Target, a PilZ domain-containing protein from Leptospira: MSGSPDKQPRSHRYHPGVYADYIIQIEFGLITLHAKIGNISETGICLILNGEDLNMTESVYGSVIEKKSGKRIEFEGDIIWVGEETIDDKIRFVYGLKFREPLILTESLVLINLSLQDP

Starting design, a 64-residue minibinder: GRVPLTAEEVQEYLEENFGATLKNPADHEFELEIVPDPDGDPDTYAAKLYVDGEPRYIFRYPLQ

A model of the two together, with the target as the first chain:
Amino acid sequence: MSGSPDKQPRSHRYHPGVYADYIIQIEFGLITLHAKIGNISETGICLILNGEDLNMTESVYGSVIEKKSGKRIEFEGDIIWVGEETIDDKIRFVYGLKFREPLILTESLVLINLSLQDP
Amino acid sequence: GRVPLTAEEVQEYLEENFGATLKNPADHEFELEIVPDPDGDPDTYAAKLYVDGEPRYIFRYPLQ
């Protein structure tokens, strides 16, 4: 048996397509980026970016935005880990962010998360 | 070298290459510098954005 375990049970399965009705807007001083949701809970979010390096700041402000309604949930948090994952046959930077205050998720986000737990 | 850019040019460059947007770009002076990525493979590059003379942001091109 060689090599380390490369599957973490809960940290490396990303289903960005189930969150297609949402976009994430991230703000660092003068810069605004858009990201996809890797996963989201009341305490944190995993962000999927197109290769932007977020190491330039510790604090992250952003919003979870529902595209159809424009409804948004603002958040502030800290990057607690960074990694690389293969998503749709491309290597992407993924960022784990812990919210400073718990978020109240929309009903649709709660339902999406419940659907992911069943399989 | 460092290349001075107008706010509009920087905005267009960042949006096209990195999906990034500047807030209030008219309030600042910008310079862009394309540098080799010292931690990347050969022929990989990063863009350094200077705001009002200070290096503030580094954007890496996507991994292949």

The site comprised a target strand and loop spanning Phe28 to His34, a loop from Asn50 to Asn55, and nearby strands. The binder met it mainly with its first and fourth strands and adjoining loops. All structures, and all verdicts on whether binding rose, fell or held, came from computation rather than measurement. Each variant was built on and compared with the best so far, the working design. Changed residues are always the binder's.

## Variant 1

Pro62 to Val altered a fourth-strand residue grazing target Asn50, and Leu63 to Asp a loop residue resting against target Ile91 and Phe93. Predicted binding was essentially unchanged, and the starting design was retained. Neither new residue held a contact, although binder Arg60 now met target Asp53. The leucine's packing was apparently dispensable or compensated for.

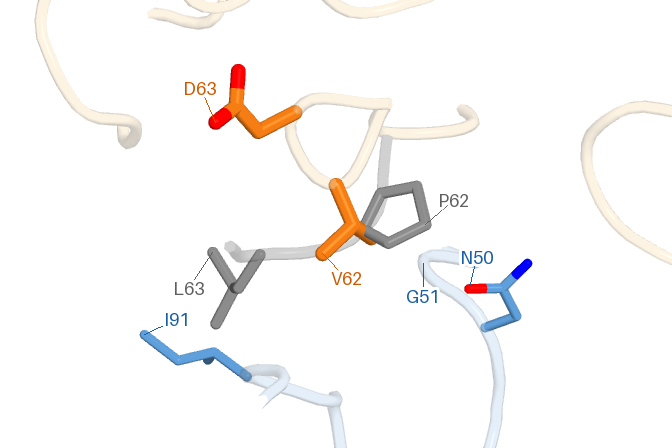
Pro62 to Val and Leu63 to Asp near target Asn50 and Ile91, with old side chains gray, new ones orange and target residues blue. Here and below, any dashes link polar atoms that lie close in one sampled model; only those that persist from model to model count as bonds in the text.

## Variant 2

Ile58 to Val and Pro62 to Arg changed fourth-strand residues that lightly touched target Asp53 and Asn50, respectively. The pair was predicted to improve binding and entered the working design. Val58 remained marginal, while Arg62 formed a salt bridge with target Glu84 and packed against Ile91. Arginine's long stem and positive tip plausibly suited these neighbors. Binder Arg60 again met target Asp53.

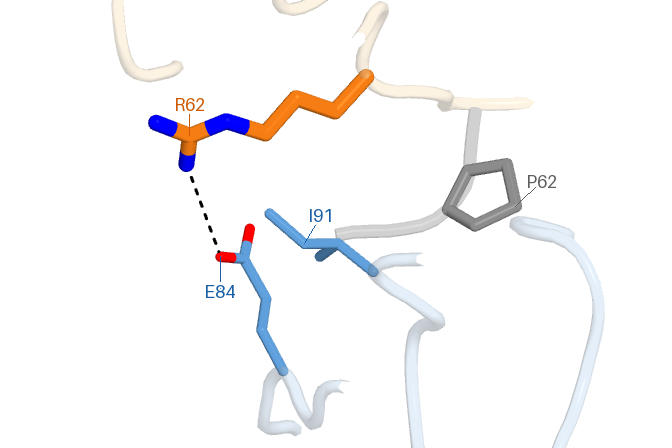
Pro62 to Arg with target Glu84 and Ile91.

## Variant 3

Tyr57 to Thr and Tyr61 to Phe both lay in the fourth strand. Tyr57 had packed against target Phe28 and Ile31 and hydrogen-bonded to the Leu30 backbone; Tyr61 had brushed target Phe93. Predicted binding fell sharply. The complex could not be modelled reliably, but threonine was probably too short to replace the ring's contacts.

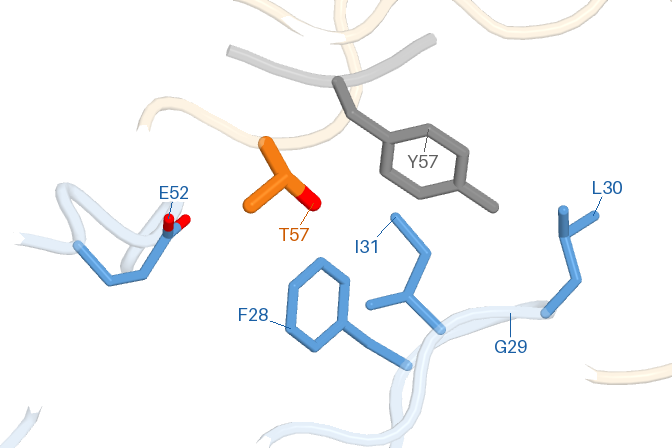
Tyr57 to Thr near target Phe28, Leu30 and Ile31.

## Variant 4

Thr21 to Glu changed a first-strand residue paired backbone to backbone with target Thr32. Phe59 to Tyr added a hydroxyl to a fourth-strand ring lying against target Ile31 and Glu52. Predicted binding was reduced, with no dependable placement of the binder. Losing threonine's preference for strands or burying the hydroxyl could have been responsible.

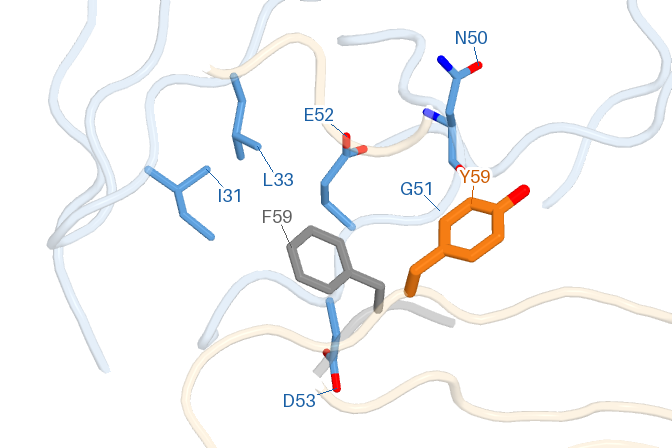
Phe59 to Tyr near target Ile31, Leu33 and Glu52.

## Variant 5

Asn17 to Ile, in the helix, and Leu49 to Asp, in the third strand, replaced residues just touching target Asn50 and Ile31, respectively. The changes were predicted to impair binding severely, leaving the arrangement uncertain. Such faint contacts did not explain the loss; a charge at position 49 may have disturbed the binder's core.

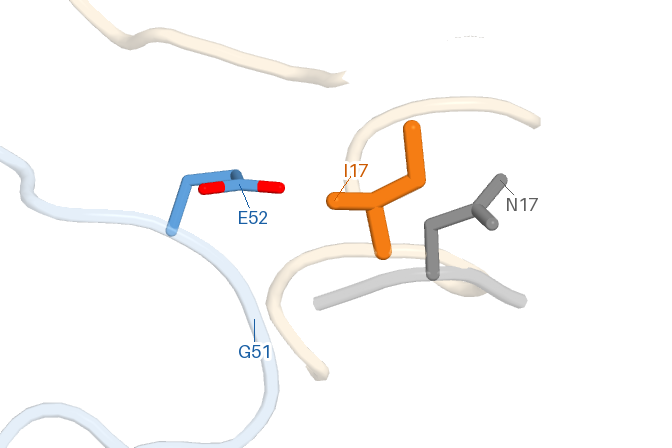
Asn17 to Ile near target Gly51 and Glu52.

## Variant 6

This variant combined Leu14 to Lys, Arg60 to Leu and Gln64 to Arg. Arg60, in the fourth strand, had leaned on target Asp53 and Phe93, while helical Leu14 and terminal Gln64 had grazed target Ile31 and Ile91, respectively. Predicted binding dropped steeply, and no credible complex emerged. Removing a positive charge beside an acidic target loop was one possible cause.

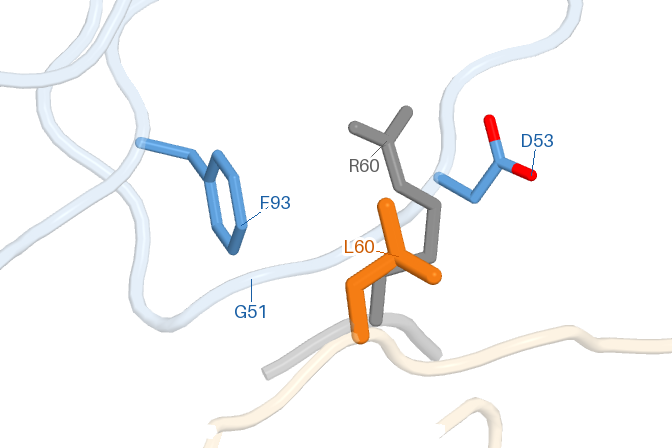
Arg60 to Leu near target Asp53 and Phe93.

## Variant 7

Leu22 to Phe, Phe59 to His and Gln64 to Val came together. First-strand Leu22 had skimmed target Leu30 and Ile31, Phe59 had packed against target Ile31 and Glu52, and Gln64 had brushed target Ile91. The combination was predicted to impair binding, and its docking was unresolved. Histidine, like tyrosine earlier, may have been too polar beside the target's Ile31.

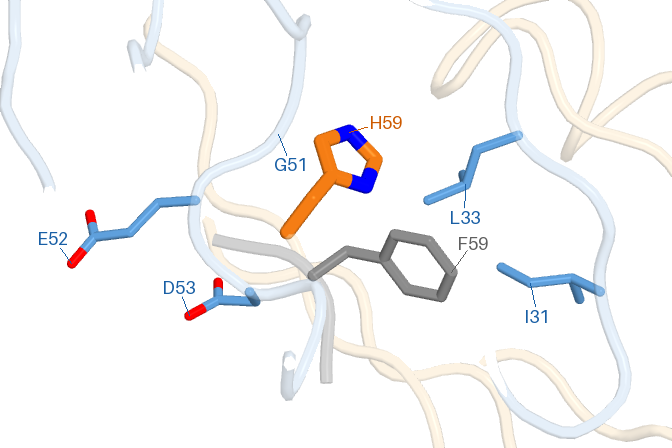
Phe59 to His near target Ile31, Leu33 and Glu52.

## Variant 8

Gly19 to Met enlarged a loop residue in faint contact with target Thr32, Leu33, His34 and Asn50. Thr21 to Tyr changed the backbone partner of target Thr32. Predicted binding was greatly reduced. No reliable structure resulted, though a second loss involving Thr21 suggested that its side chain supported the strand pairing.

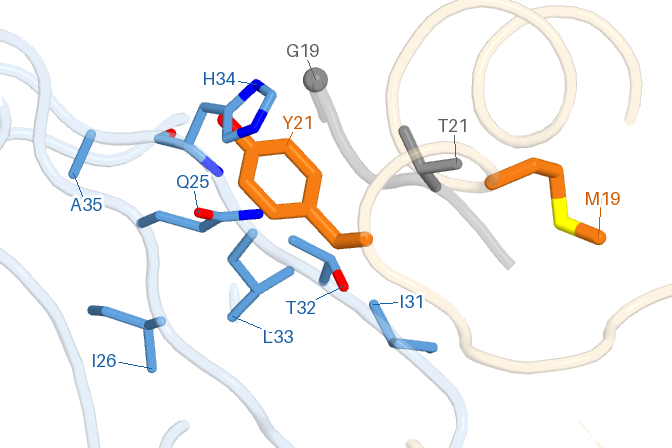
Gly19 to Met and Thr21 to Tyr near target Thr32, Leu33 and His34.

## Variant 9

Pro55 to Leu and Tyr57 to His altered the fourth strand. Pro55 had no lasting target contact, whereas Tyr57 touched target Phe28 and Ile31 and bonded to the Leu30 backbone. Predicted binding improved, and both changes were carried forward.

His57 preserved those contacts, added packing against target Gly29 and hydrogen-bonded to Asp53. Its compact polar ring seemed suited to bridging the two target loops, although Leu55, still out of contact, could have helped indirectly. Binder Gly19 gained backbone pairing with target His34, and binder Lys23 packed against target Glu27 and Ile31. Binder His28 and Arg60 lost their packing against target Leu30 and Asp53, respectively.

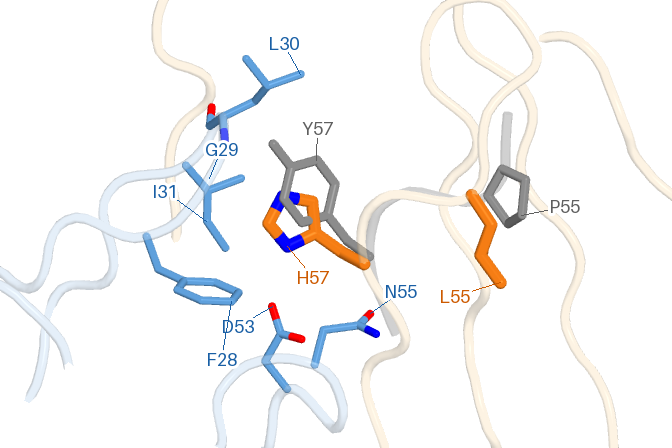
Tyr57 to His and Pro55 to Leu near target Phe28, Gly29, Ile31 and Asp53.

## Variant 10

Leu14 to Asn replaced a helical residue grazing target Ile31. Val58 to Ala shortened a residue that now packed against target Leu54 and paired with its backbone. A large loss of binding was predicted, with no trustworthy binding geometry. Alanine offers less packing surface and favors strands less, while a polar residue at position 14 may again have weakened the fold.

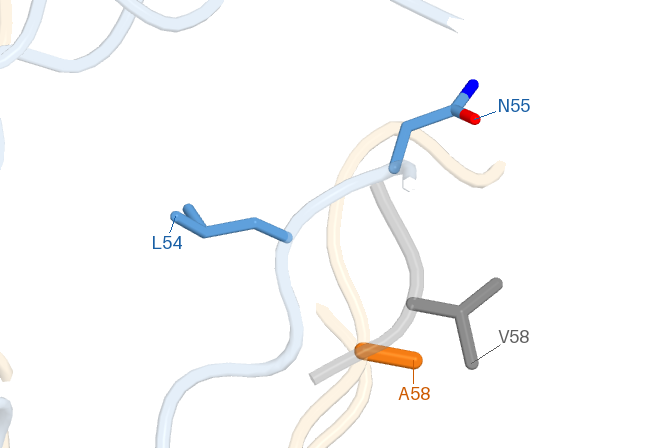
Val58 to Ala near target Leu54 and Asn55.

## Variant 11

The changes were Ala7 to Pro, Gly19 to Asp and Leu22 to Pro. Helical Ala7 had no persistent target contact, Gly19 paired with the target His34 backbone, and Leu22 skimmed target Leu30 and Ile31. Together they were predicted to improve binding, and all joined the working design. Asp19 kept the pairing and added hydrogen bonds to target His34 and Asn50, suggesting that a short polar side chain fitted there. The prolines made no new contacts but may have stiffened the binder.

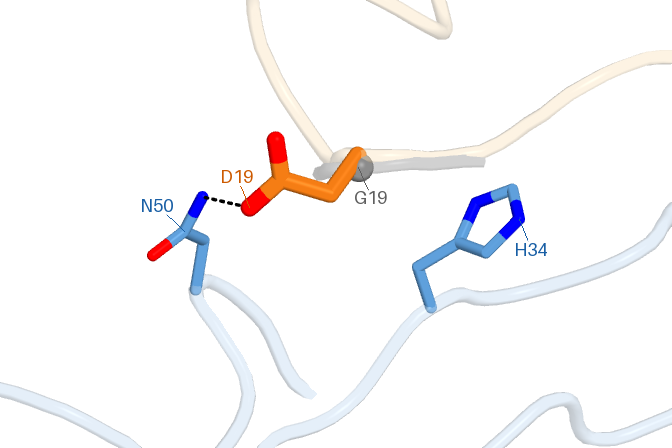
Gly19 to Asp with target His34 and Asn50.

## Variant 12

Lys23 to Asp reversed the charge of a loop residue that formed a salt bridge with target Glu27, packed against Glu27, Leu30 and Ile31, and paired with the Leu30 backbone. Phe30 to Tyr changed a second-strand residue without stable target contact. Predicted binding rose, and both were adopted.

Asp23 gave up target Glu27 but kept the other contacts and hydrogen-bonded to the side chain and backbone of Thr32, perhaps securing the strand pairing. Tyr30 stayed out of contact. Binder His57 gained a bond to the target Gly29 backbone and packing against Asp53, to which binder Val58 added a backbone hydrogen bond. Binder Asp19 lost its bond to target Asn50, and binder Arg56 its packing against target Leu30.

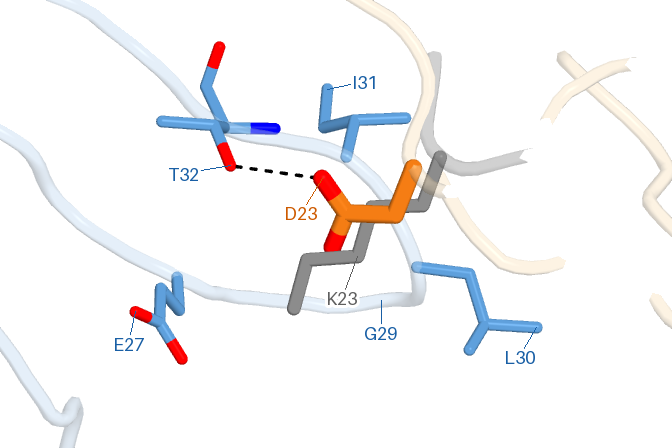
Lys23 to Asp with target Glu27, Leu30, Ile31 and Thr32.

## Variant 13

Thr21 to Asn, Asp23 to Phe and Arg60 to Asp were combined. Thr21 and Asp23 had both bonded to target Thr32. Arg60 now lay against target Glu52 and Leu54, holding Glu52 by backbone pairing and a salt bridge. Predicted binding was much weaker, and the binder's position was indeterminate. Phenylalanine could not supply aspartate's side-chain bonds, and Asp60 would probably repel the target's Glu52.

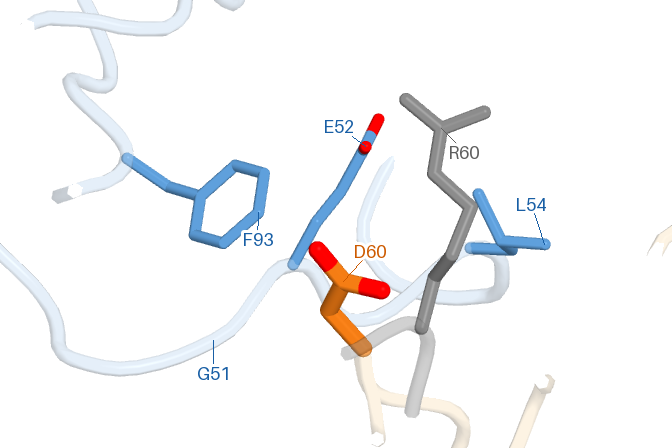
Arg60 to Asp near target Glu52, Leu54 and Phe93.

## Variant 14

Thr21 to Leu again replaced the partner of target Thr32, and His28 to Met changed a loop residue brushing target Leu30. The pair was predicted to impair binding greatly and gave no convincing complex. Acidic, aromatic, amide and aliphatic replacements for Thr21 had now all accompanied losses, though never alone. Threonine's small, branched side chain may have held the strand in shape.

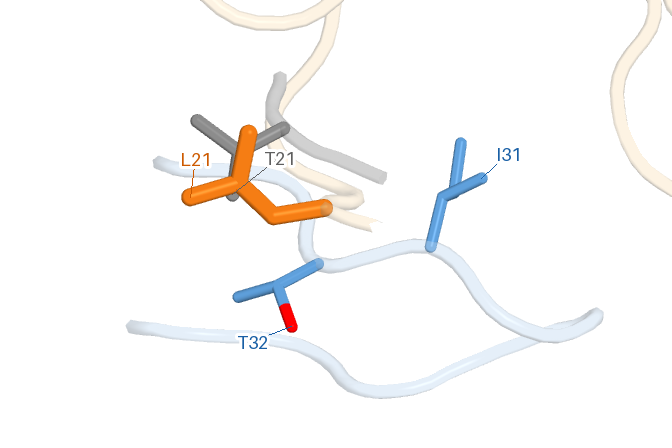
Thr21 to Leu near target Ile31 and Thr32.

## Variant 15

Ala20 to Ser and Phe59 to Tyr each added a hydroxyl. First-strand Ala20 had rested on target Leu33, and Phe59 on target Ile31, Leu33 and Asp53. Predicted binding declined markedly. Although the complex was too uncertain to inspect, both hydroxyls would have faced a hydrophobic patch that probably could not satisfy them.

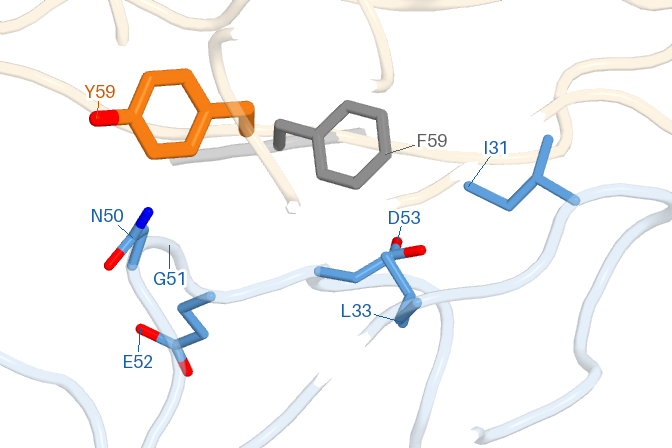
Phe59 to Tyr near target Ile31, Leu33 and Asp53.

## Variant 16

This variant carried Asp23 to Glu, Val51 to Met and His57 to Phe. Asp23 had bonded to target Thr32, and third-strand Val51 had packed against target Leu30. His57 had touched target Phe28 and Ile31 and bonded to Gly29 and Asp53. Predicted binding was far lower, with no well-defined placement. Phenylalanine lacked histidine's hydrogen-bonding groups, and the longer glutamate and methionine may have fitted poorly.

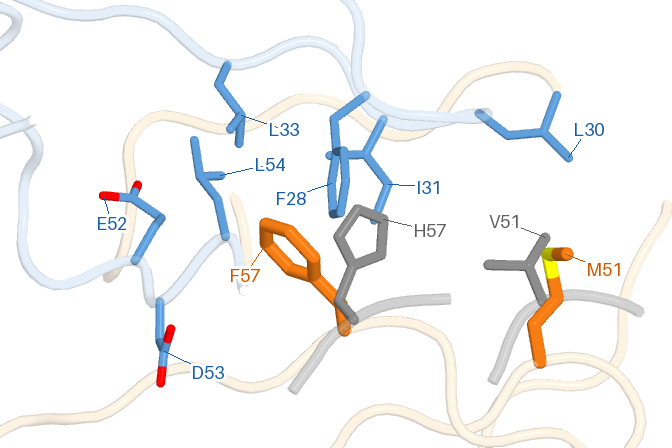
His57 to Phe and Val51 to Met near target Phe28, Leu30, Ile31 and Asp53.

## What the target favors

Variant 12 was the best overall, combining the changes from variants 2, 9, 11 and 12. Its interface was modelled confidently, and its predicted binding was far better than that of the start.

Final design: GRVPLTPEEVQEYLEENFDATPDNPADHEYELEIVPDPDGDPDTYAAKLYVDGELRHVFRYRLQ

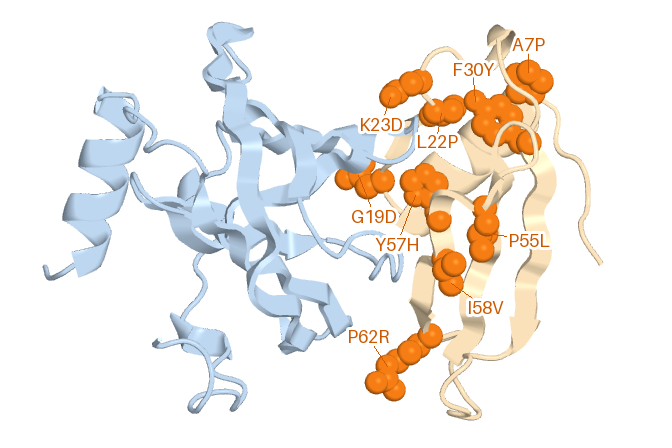
The final complex, with the target pale blue, the binder pale orange and side chains that differ from the start as orange spheres.

Because changes came in groups, individual preferences remained inferences. The predictions favored backbone pairing along two stretches of the target. Binder Asp19, Thr21 and Asp23 followed target His34, Thr32 and Leu30, with threonine preferred at 21 and a short hydrogen-bond acceptor at 23. Binder Arg56, Val58 and Arg60 followed target Asn55 to Glu52, with a branched hydrophobic side chain at 58.

Between these stretches, the models favored nonpolar Ala20, Val51 and Phe59 against target Leu30, Ile31 and Leu33, and a hydrogen-bonding ring at 57, preferably histidine. Arginines at 60 and 62 complemented target Glu52 and Glu84. The predictions argued against replacing Thr21, adding polarity at 14, 20, 49 or 59, shrinking Val58, placing threonine or phenylalanine at 57, enlarging Asp23, or removing the positive charge at 60.